Review of a minibinder against UvsY

A tryptophan, set beside a glycine in a loop between helices, marks one side of this binding site on UvsY from Emdodecavirus. The neighbouring helices supply most of the remaining surface, mixing leucine, methionine and tyrosine with charged side chains.

Target sequence: MATIEELHSEWGVDGQIDMTNISRESANIPFLHNKYFTKMSNEHLKLKKYRADYKKLIRLKEDYFKGMLDPEELKELGWKPCALKVRPTEINKYVETDDDVINMSLKIGYQESIVEFLESIVKQINNRGFQLKTIVDFEKFKHGVN

Starting minibinder, 77 residues: SLDRLMTKAQRKRARKALYRLIERTKDPATRSKLRAIAVFIYISKPAGSEVIEWARELLDDREVVEEVIRLVREAVQ

Predicted structure:
């Protein structure tokens, strides 16, 4: 699976324009669009799923600190019964600082960075035809091409 | 295969194997990340490939990542 570093490296190659073959670069735009739009769509779906999972985790931790999780569920999670007597007004504090909640939040932040980068790439690809035309127009002007 | 959602039995096997790995892992940060992966399996009910993706992104130690890959593959058999 692609890390953010792998995506940066991959786009660093794909995003280059071969100035000696603008015709081929123009013909390749639909391929680039399909490649990166597909990646973006898949990563965006993962992000939505992780945000839903985060909500489930929050509810699970609230029940845990309230002492409301079944012994069977605790066993499946590998969690010890909550030894703390947490006041109802303190539940959110314990949930927000829980390591599992923080780790899920960090995973979501990483996934957001992936989606944002891919969205930027797709925007650049959407504008690539105009960029190529500008290059051709400048070369014609500079060299007096008929 | 790894691309299909894990069954309840497969998820239980994967979580049990993860807790055994946690028991023999000394680094507290690595233990916390392994626990987060076990919680992810419980909540998300993911495919094996999703668990492996999480491991590669969360864990710094490549040897531990390979252990997670191995236990997931064994669990989905």
């Amino acid at each position: 699976m692609a890390t953010i570093e792998e995506l940066h490296s991959e786009w660093g190659v794909d995003g280059q324009i071969d100035m000696t073959n603008i015709s081929r670069e123009s013909a390749n735009i639909p391929f680039l669009h399909n490649k990166y739009f597909t990646k973006m769509s898949n990563e965006h779906l993962k992000l939505k799923k992780y945000r839903a999972d985060y909500k489930k985790l929050i509810r699970l931790k609230e029940d845990y600190f309230k002492g409301m999780l079944d012994p069977e569920e605790l066993k499946e999670l590998g969690w010890k019964p909550c030894a703390l007597k947490v006041r109802p007004t303190e539940i959110n504090k314990y949930v927000e600082t829980d390591d599992d909640v923080i780790n899920m939040s960090l995973k979501i932040g990483y996934q957001e960075s992936i989606v944002e980068f891919l969205e930027s790439i797709v925007k650049q690809i959407n504008n690539r035809g105009f960029q190529l035309k500008t290059i051709v127009d400048f070369e014609k002007f500079k060299h007096g091409v008929n | 295969s790894l691309d299909r959602l894990m069954t309840k039995a497969q998820r239980k096997r994967a979580r049990k194997a993860l807790y055994r790995l946690i028991e023999r892992t000394k680094d507290p940060a690595t233990r916390s990340k392994l626990r987060a992966i076990a919680v992810f399996i419980y909540i998300s009910k993911p495919a094996g490939s999703e668990v492996i993706e999480w491991a590669r992104e969360l864990l710094d130690d490549r040897e531990v990542v390979e252990e997670v890959i191995r236990l997931v593959r064994e669990a989905v058999q």

All structures and effects described here come from computation, not from experiment.

At the start, binder helix 1 reaches the target's E76 to G78 stretch through R15 and Y19. Helix 2 crosses the middle of the site, placing V39, F40, Y42 and I43 against target residues that include W79, Y50, L77 and D53, respectively. Helix 3 faces target K46, K49, K107 and Y110. Each candidate makes one mutation in the parent sequence, meaning the best design so far, and is compared with it.

1. R35H, in binder helix 2, gives a better predicted binder. Both arginine and histidine only graze target D100, so the direct contacts do not explain the gain. Elsewhere, binder V39 meets target D100, binder F40 meets target K107, and binder Y19 gains a hydrogen bond to the target's E76 backbone, while some other contacts lapse. The shorter side chain may let its neighbours settle differently. H35 is carried forward.

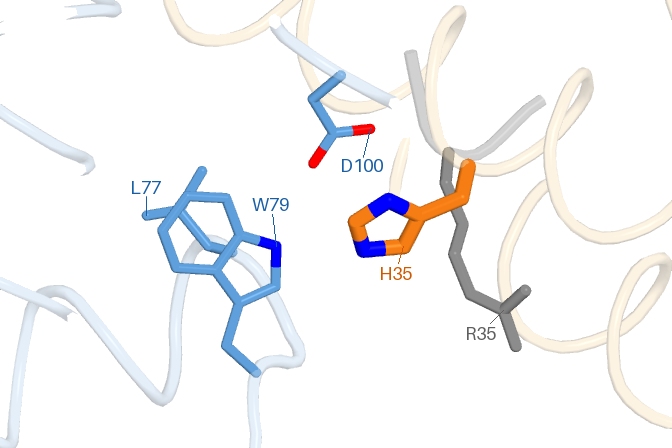
R35H near target L77, W79 and D100, with the old side chain in gray, the new one in orange and target residues in blue. Throughout, dashed lines are the polar contacts of just the one model drawn; the description keeps to bonds found in a majority of the models.

2. With V39K, also in helix 2, predicted affinity falls sharply. The valine rests against target W79 and D100, whereas the lysine candidate cannot be placed reliably on the target, leaving no new contacts to interpret. A long, charged side chain probably suits the space beside the tryptophan poorly, even with an aspartate nearby. The parent sequence keeps V39.

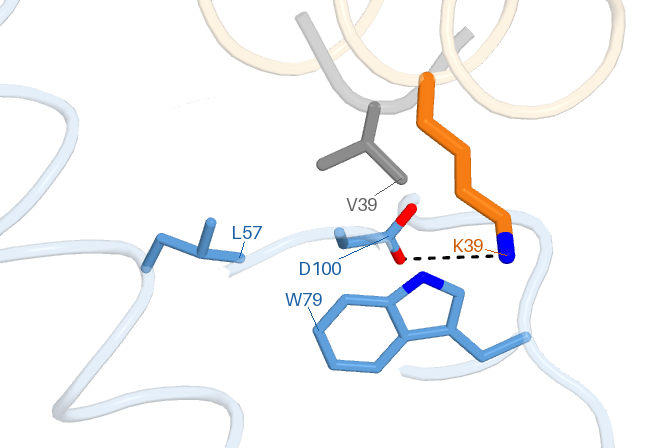
V39K with target L57, W79 and D100.

3. R15Q, in helix 1, leaves predicted affinity about the same. Arginine forms a salt bridge with target E76 and a hydrogen bond to its backbone. Glutamine keeps the backbone bond without the charge pairing, which suggests that the salt bridge adds little, as is common where water competes for charged groups. R15 stays.

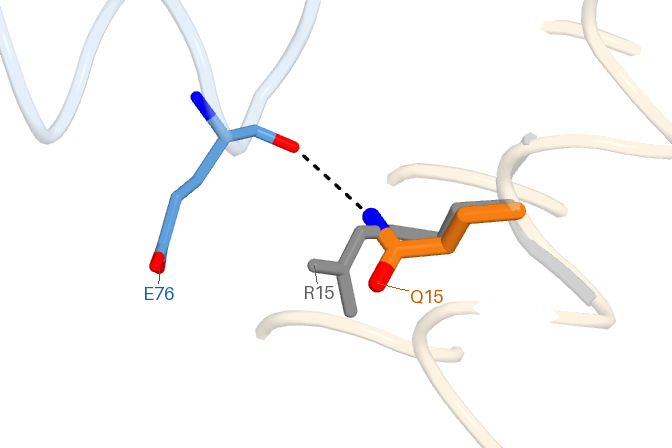
R15Q beside target E76.

4. The E50D candidate, altered in helix 3, is neither a better nor a poorer predicted binder. The glutamate's hydrogen bond to target Y50 gives way to a salt bridge between the shorter aspartate and target K46. One polar interaction appears to compensate for the other, and the mutation is not kept.

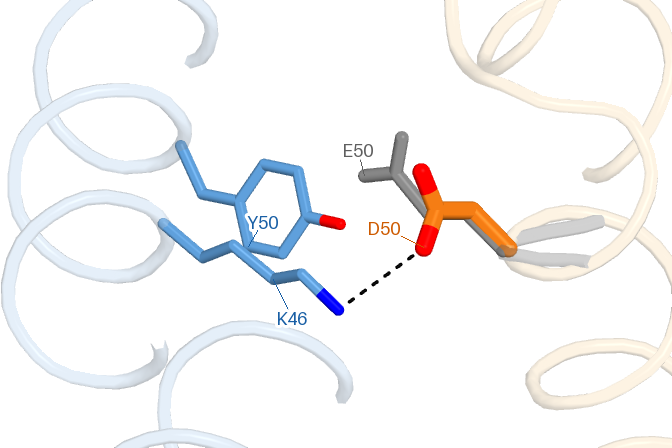
E50D with target K46 and Y50.

5. Predicted affinity rises with Y19F in helix 1. Tyrosine touches target G78 and hydrogen bonds to the backbone of E76, L77 and G78. Phenylalanine lacks the hydroxyl for those bonds and lies against target L77 and G78. Binder H35 now bonds to the backbone of that same pair, so removing the hydroxyl may let the histidine satisfy the backbone while the ring supplies nonpolar contact. F19 joins H35 in the parent sequence.

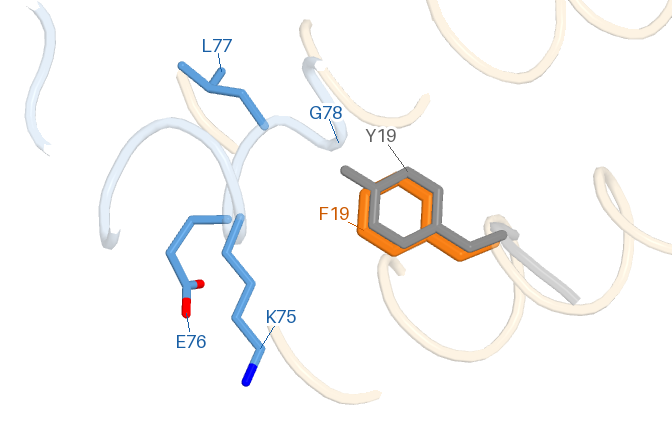
Y19F alongside target K75, E76, L77 and G78.

6. S44L, in helix 2, makes a much poorer predicted binder. Serine hydrogen bonds to target D53 and, through its backbone, to target K49. Leucine loses these bonds and presses against target D53 and M104, while binder F40 shifts away from target Y50. The likely cost is a bulky nonpolar group against a carboxylate, together with a disturbed aromatic neighbour. S44 is retained.

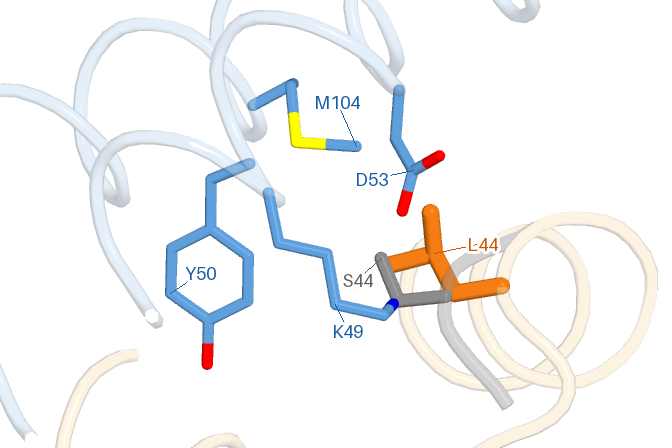
S44L among target K49, Y50, D53 and M104.

7. E53M, in helix 3, has no clear effect on predicted affinity. Glutamate both touches and hydrogen bonds to target T3 and Y110, whereas methionine keeps only nonpolar contact with Y110. Binder R56 meanwhile trades target M1 for a salt bridge with target E6. The lost bonds seem either to be worth little or to be offset, and the parent sequence stands.

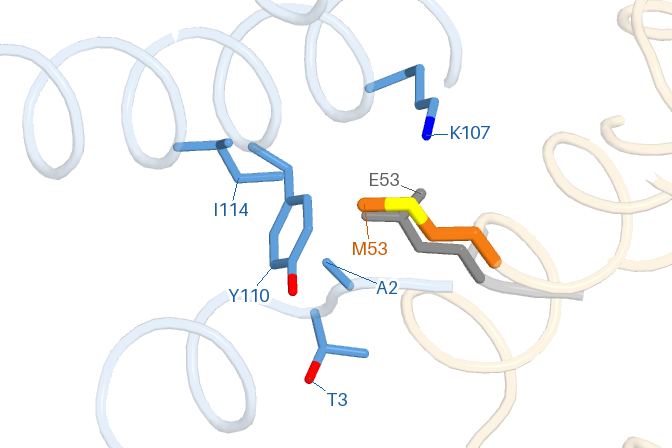
E53M with target A2, T3, K107, Y110 and I114.

8. Predicted affinity holds steady with K12D, a charge reversal in helix 1. Lysine only brushes target E76, and aspartate has no lasting contact with the target. Contacts shuffle elsewhere to no net effect, and the position appears too peripheral for its charge to matter much. K12 remains.

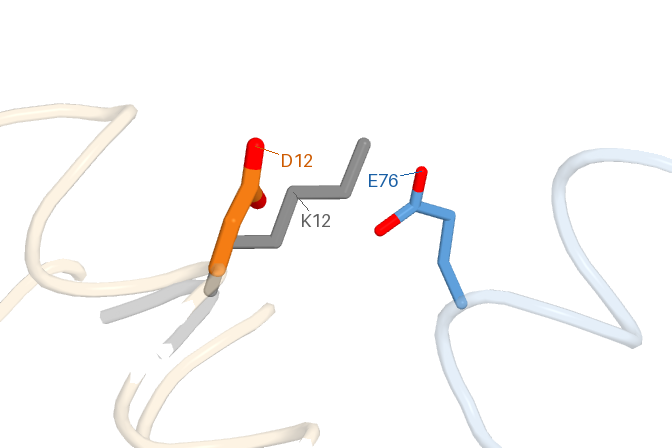
K12D and target E76.

9. W54F, in helix 3, yields a better predicted binder. Tryptophan lies against target L106 and K107, and phenylalanine against K107 alone. Around it, binder E53 and E57 gain salt bridges to target K107, and binder F40 reaches target M104. The smaller ring plausibly still covers the lysine's hydrocarbon stem while letting the acids approach its charged tip. F54 is carried forward with F19 and H35.

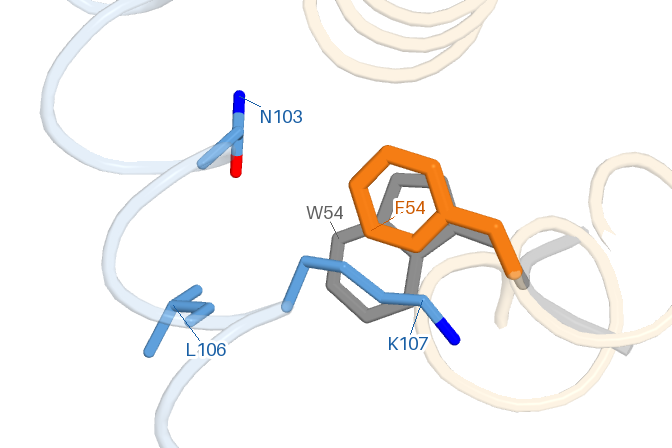
W54F next to target N103, L106 and K107.

10. K33R, in helix 2, produces a comparable predicted binder. Either basic side chain makes only glancing contact with target N103, so arginine's greater capacity for hydrogen bonding apparently goes unused. The parent sequence keeps K33.

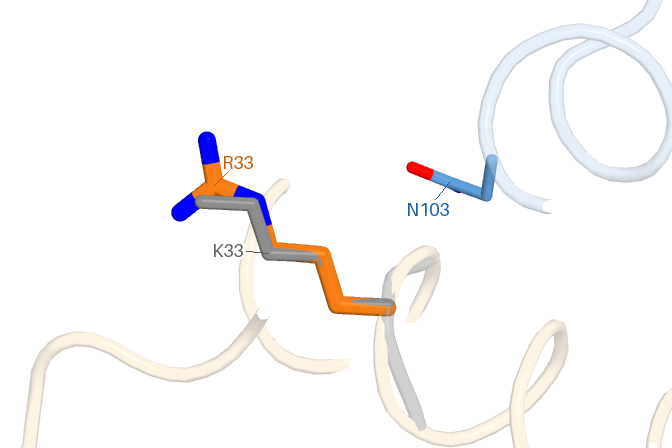
K33R with target N103.

11. After R62K, in helix 4, predicted affinity is essentially unchanged. Neither residue maintains contact with the target, and the mutation preserves the positive charge, so the interface presumably has little to respond to. R62 stays.

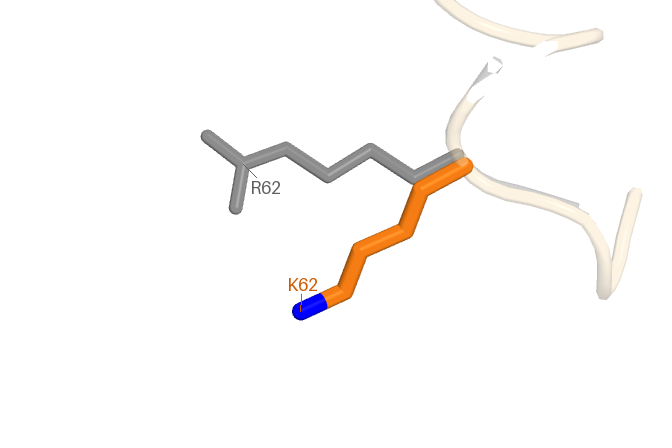
R62K, with no target residue near enough to be drawn.

12. F54N sends predicted affinity down steeply. The helix 3 phenylalanine lies along target K107, which asparagine scarcely reaches. The binder also shifts on the target, and binder S32, H35 and A36 lose their contacts with target D99, D100 and N103, respectively. Taken with W54F, this suggests that the position needs a substantial nonpolar surface, with phenylalanine fitting better than the larger tryptophan. F54 is retained.

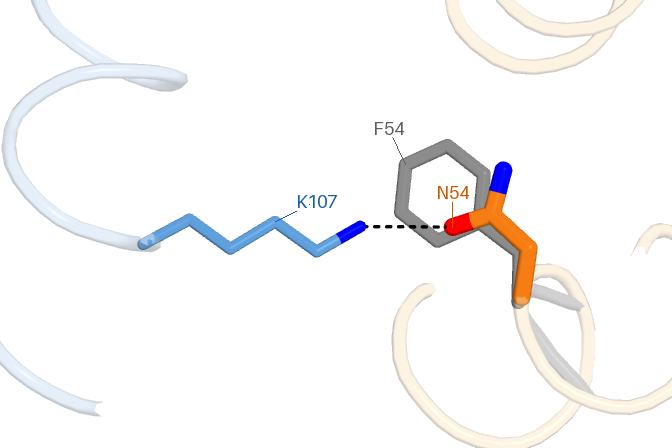
F54N beside target K107, with the old binder laid onto the new pose.

13. The E53D candidate is about as good a predicted binder as the parent sequence. The shorter helix 3 acid keeps the hydrogen bond to target T3, but loses both the salt bridge to target K107 and an unfavorable approach to the like-charged target E43. These changes may cancel, although the similar outcome with methionine points to a generally tolerant position. Binder E53 stays.

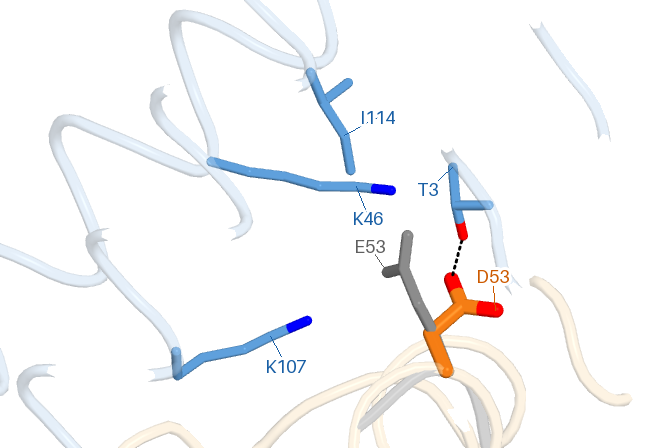
E53D with target T3, K46, K107 and I114.

14. F40V, in helix 2, is a far poorer predicted binder. The phenylalanine ring spans target Y50, M104 and K107, linking separate target helices, while valine only skims M104. Binder V39 also loses target D100, and binder E50 loses its hydrogen bond to target Y50. Valine seems too short to fill this space, and the mutation is dropped.

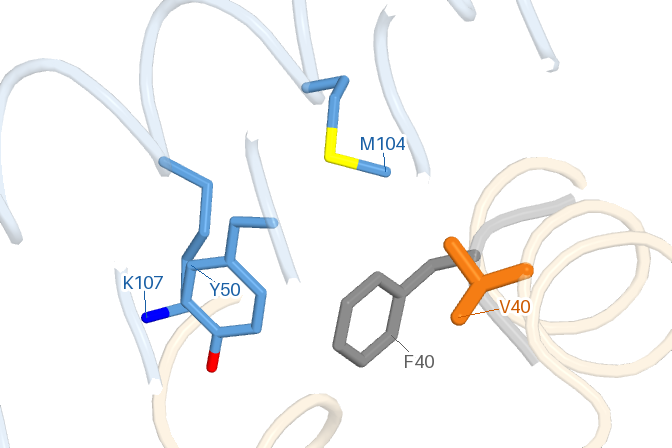
F40V among target Y50, M104 and K107.

15. Predicted affinity falls a long way with A36Y in helix 2. Alanine sits against target N103, and tyrosine extends that contact to target D100 and M104. However, binder H35 and V39 lose their hold on target D100, and binder F40 loses target M104. The large ring probably wedges into a close-fitting spot and displaces its neighbours, so touching more of the target is no advantage. A36 remains.

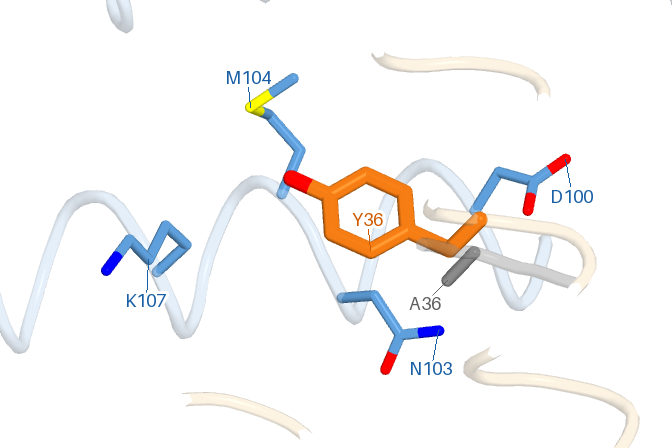
A36Y with target D100, N103, M104 and K107.

16. E57F, in helix 3, gives a poorer predicted binder. Glutamate forms a salt bridge with target K107 and lies against target Y110, to which its backbone also hydrogen bonds. Phenylalanine touches target L106 and Y110 but gives up the polar interactions. The added nonpolar contact apparently does not repay that loss, and the parent sequence keeps E57.

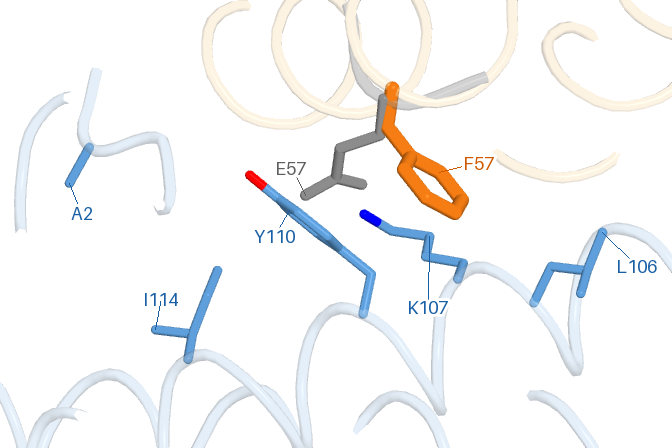
E57F near target A2, L106, K107, Y110 and I114.

17. With F40L, predicted affinity falls heavily. Leucine makes only marginal contact with target D53 and M104, in place of the ring's reach across target Y50, M104 and K107. Since valine also fares badly at this helix 2 position, hydrophobicity alone seems insufficient, and the length and flat face of the ring are likely what matter. F40 stays.

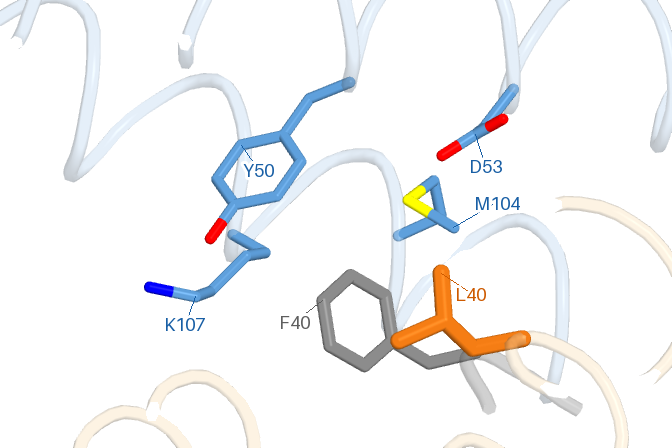
F40L with target Y50, D53, M104 and K107.

18. Y42N, in helix 2, lowers predicted affinity. Tyrosine lies across target E73, E76 and L77 and hydrogen bonds to E73. Asparagine retains only the L77 contact, and binder R15 loses its salt bridge to target E76. Although asparagine can form hydrogen bonds, it probably lacks the reach here. The mutation removes ring and hydroxyl together, so their separate contributions are unknown. Y42 is retained.

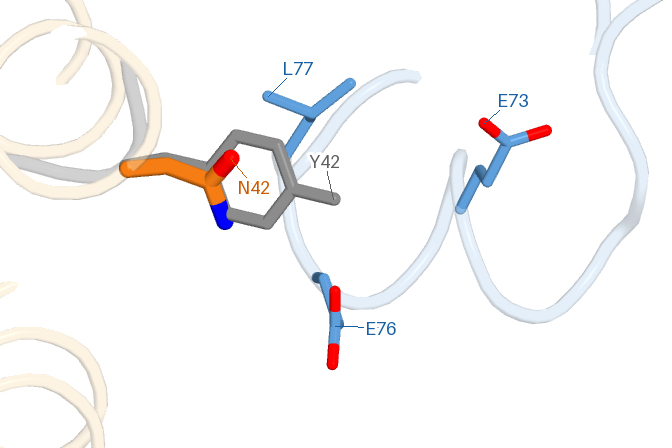
Y42N alongside target E73, E76 and L77.

19. I43T, in helix 2, results in a much poorer predicted binder. Isoleucine rests against target D53, while threonine makes only faint contact with target D53, K56 and L60. Binder V39 and F40 also lose target D100 and M104, respectively. Both side chains branch near the backbone, so the loss likely reflects threonine's smaller size and polar hydroxyl, which may change how the helix is seated. I43 stays.

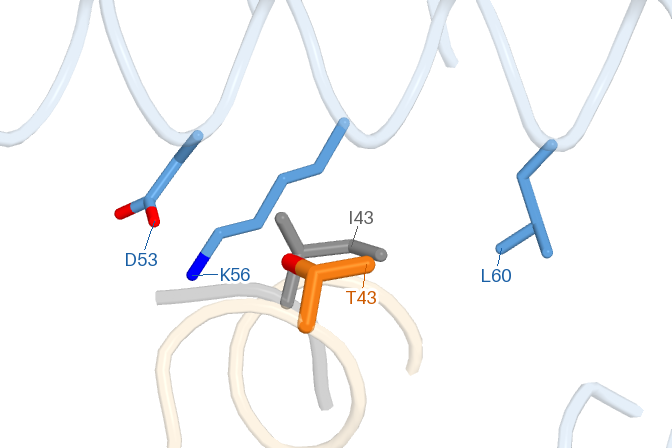
I43T with target D53, K56 and L60.

The best design overall is candidate 9, which combines Y19F, R35H and W54F. It is a far better predicted binder than the starting design, and its interface is modelled with confidence.

Final sequence: SLDRLMTKAQRKRARKALFRLIERTKDPATRSKLHAIAVFIYISKPAGSEVIEFARELLDDREVVEEVIRLVREAVQ

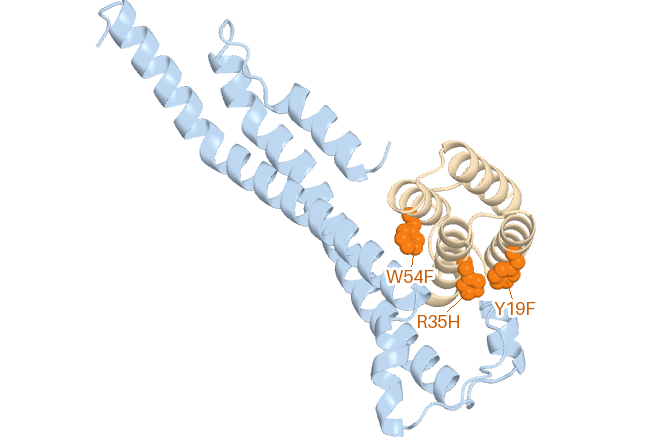
The whole final complex, with the target in pale blue, the binder in pale orange and the side chains changed by Y19F, R35H and W54F as orange spheres.

The predictions favor an interface carried by a closely fitted binder helix 2. They call for phenylalanine at position 40 across target Y50, M104 and K107, flanked by nonpolar V39 against target W79 and I43 against target D53. Binder position 36 does better small, and position 44 as a serine able to bond to target D53. Tyrosine at 42 offers both a broad surface and a hydrogen bond to target E73.

On either side of this core, the predictions favor pairing a phenylalanine with polar neighbours. At the target loop, binder F19 covers target G78 while binder H35 bonds to the nearby backbone. At target K107, binder F54 supplies nonpolar contact and binder E57 an opposite charge. Binder positions 12, 15, 33, 50, 53 and 62 tolerate the substitutions tried, without benefit.

For predicted affinity, the binder changes to avoid are added bulk at 36 or 44, lysine at 39, smaller aliphatic residues at 40, short polar residues at 42, 43 or 54, and an aromatic ring in place of the acid at 57.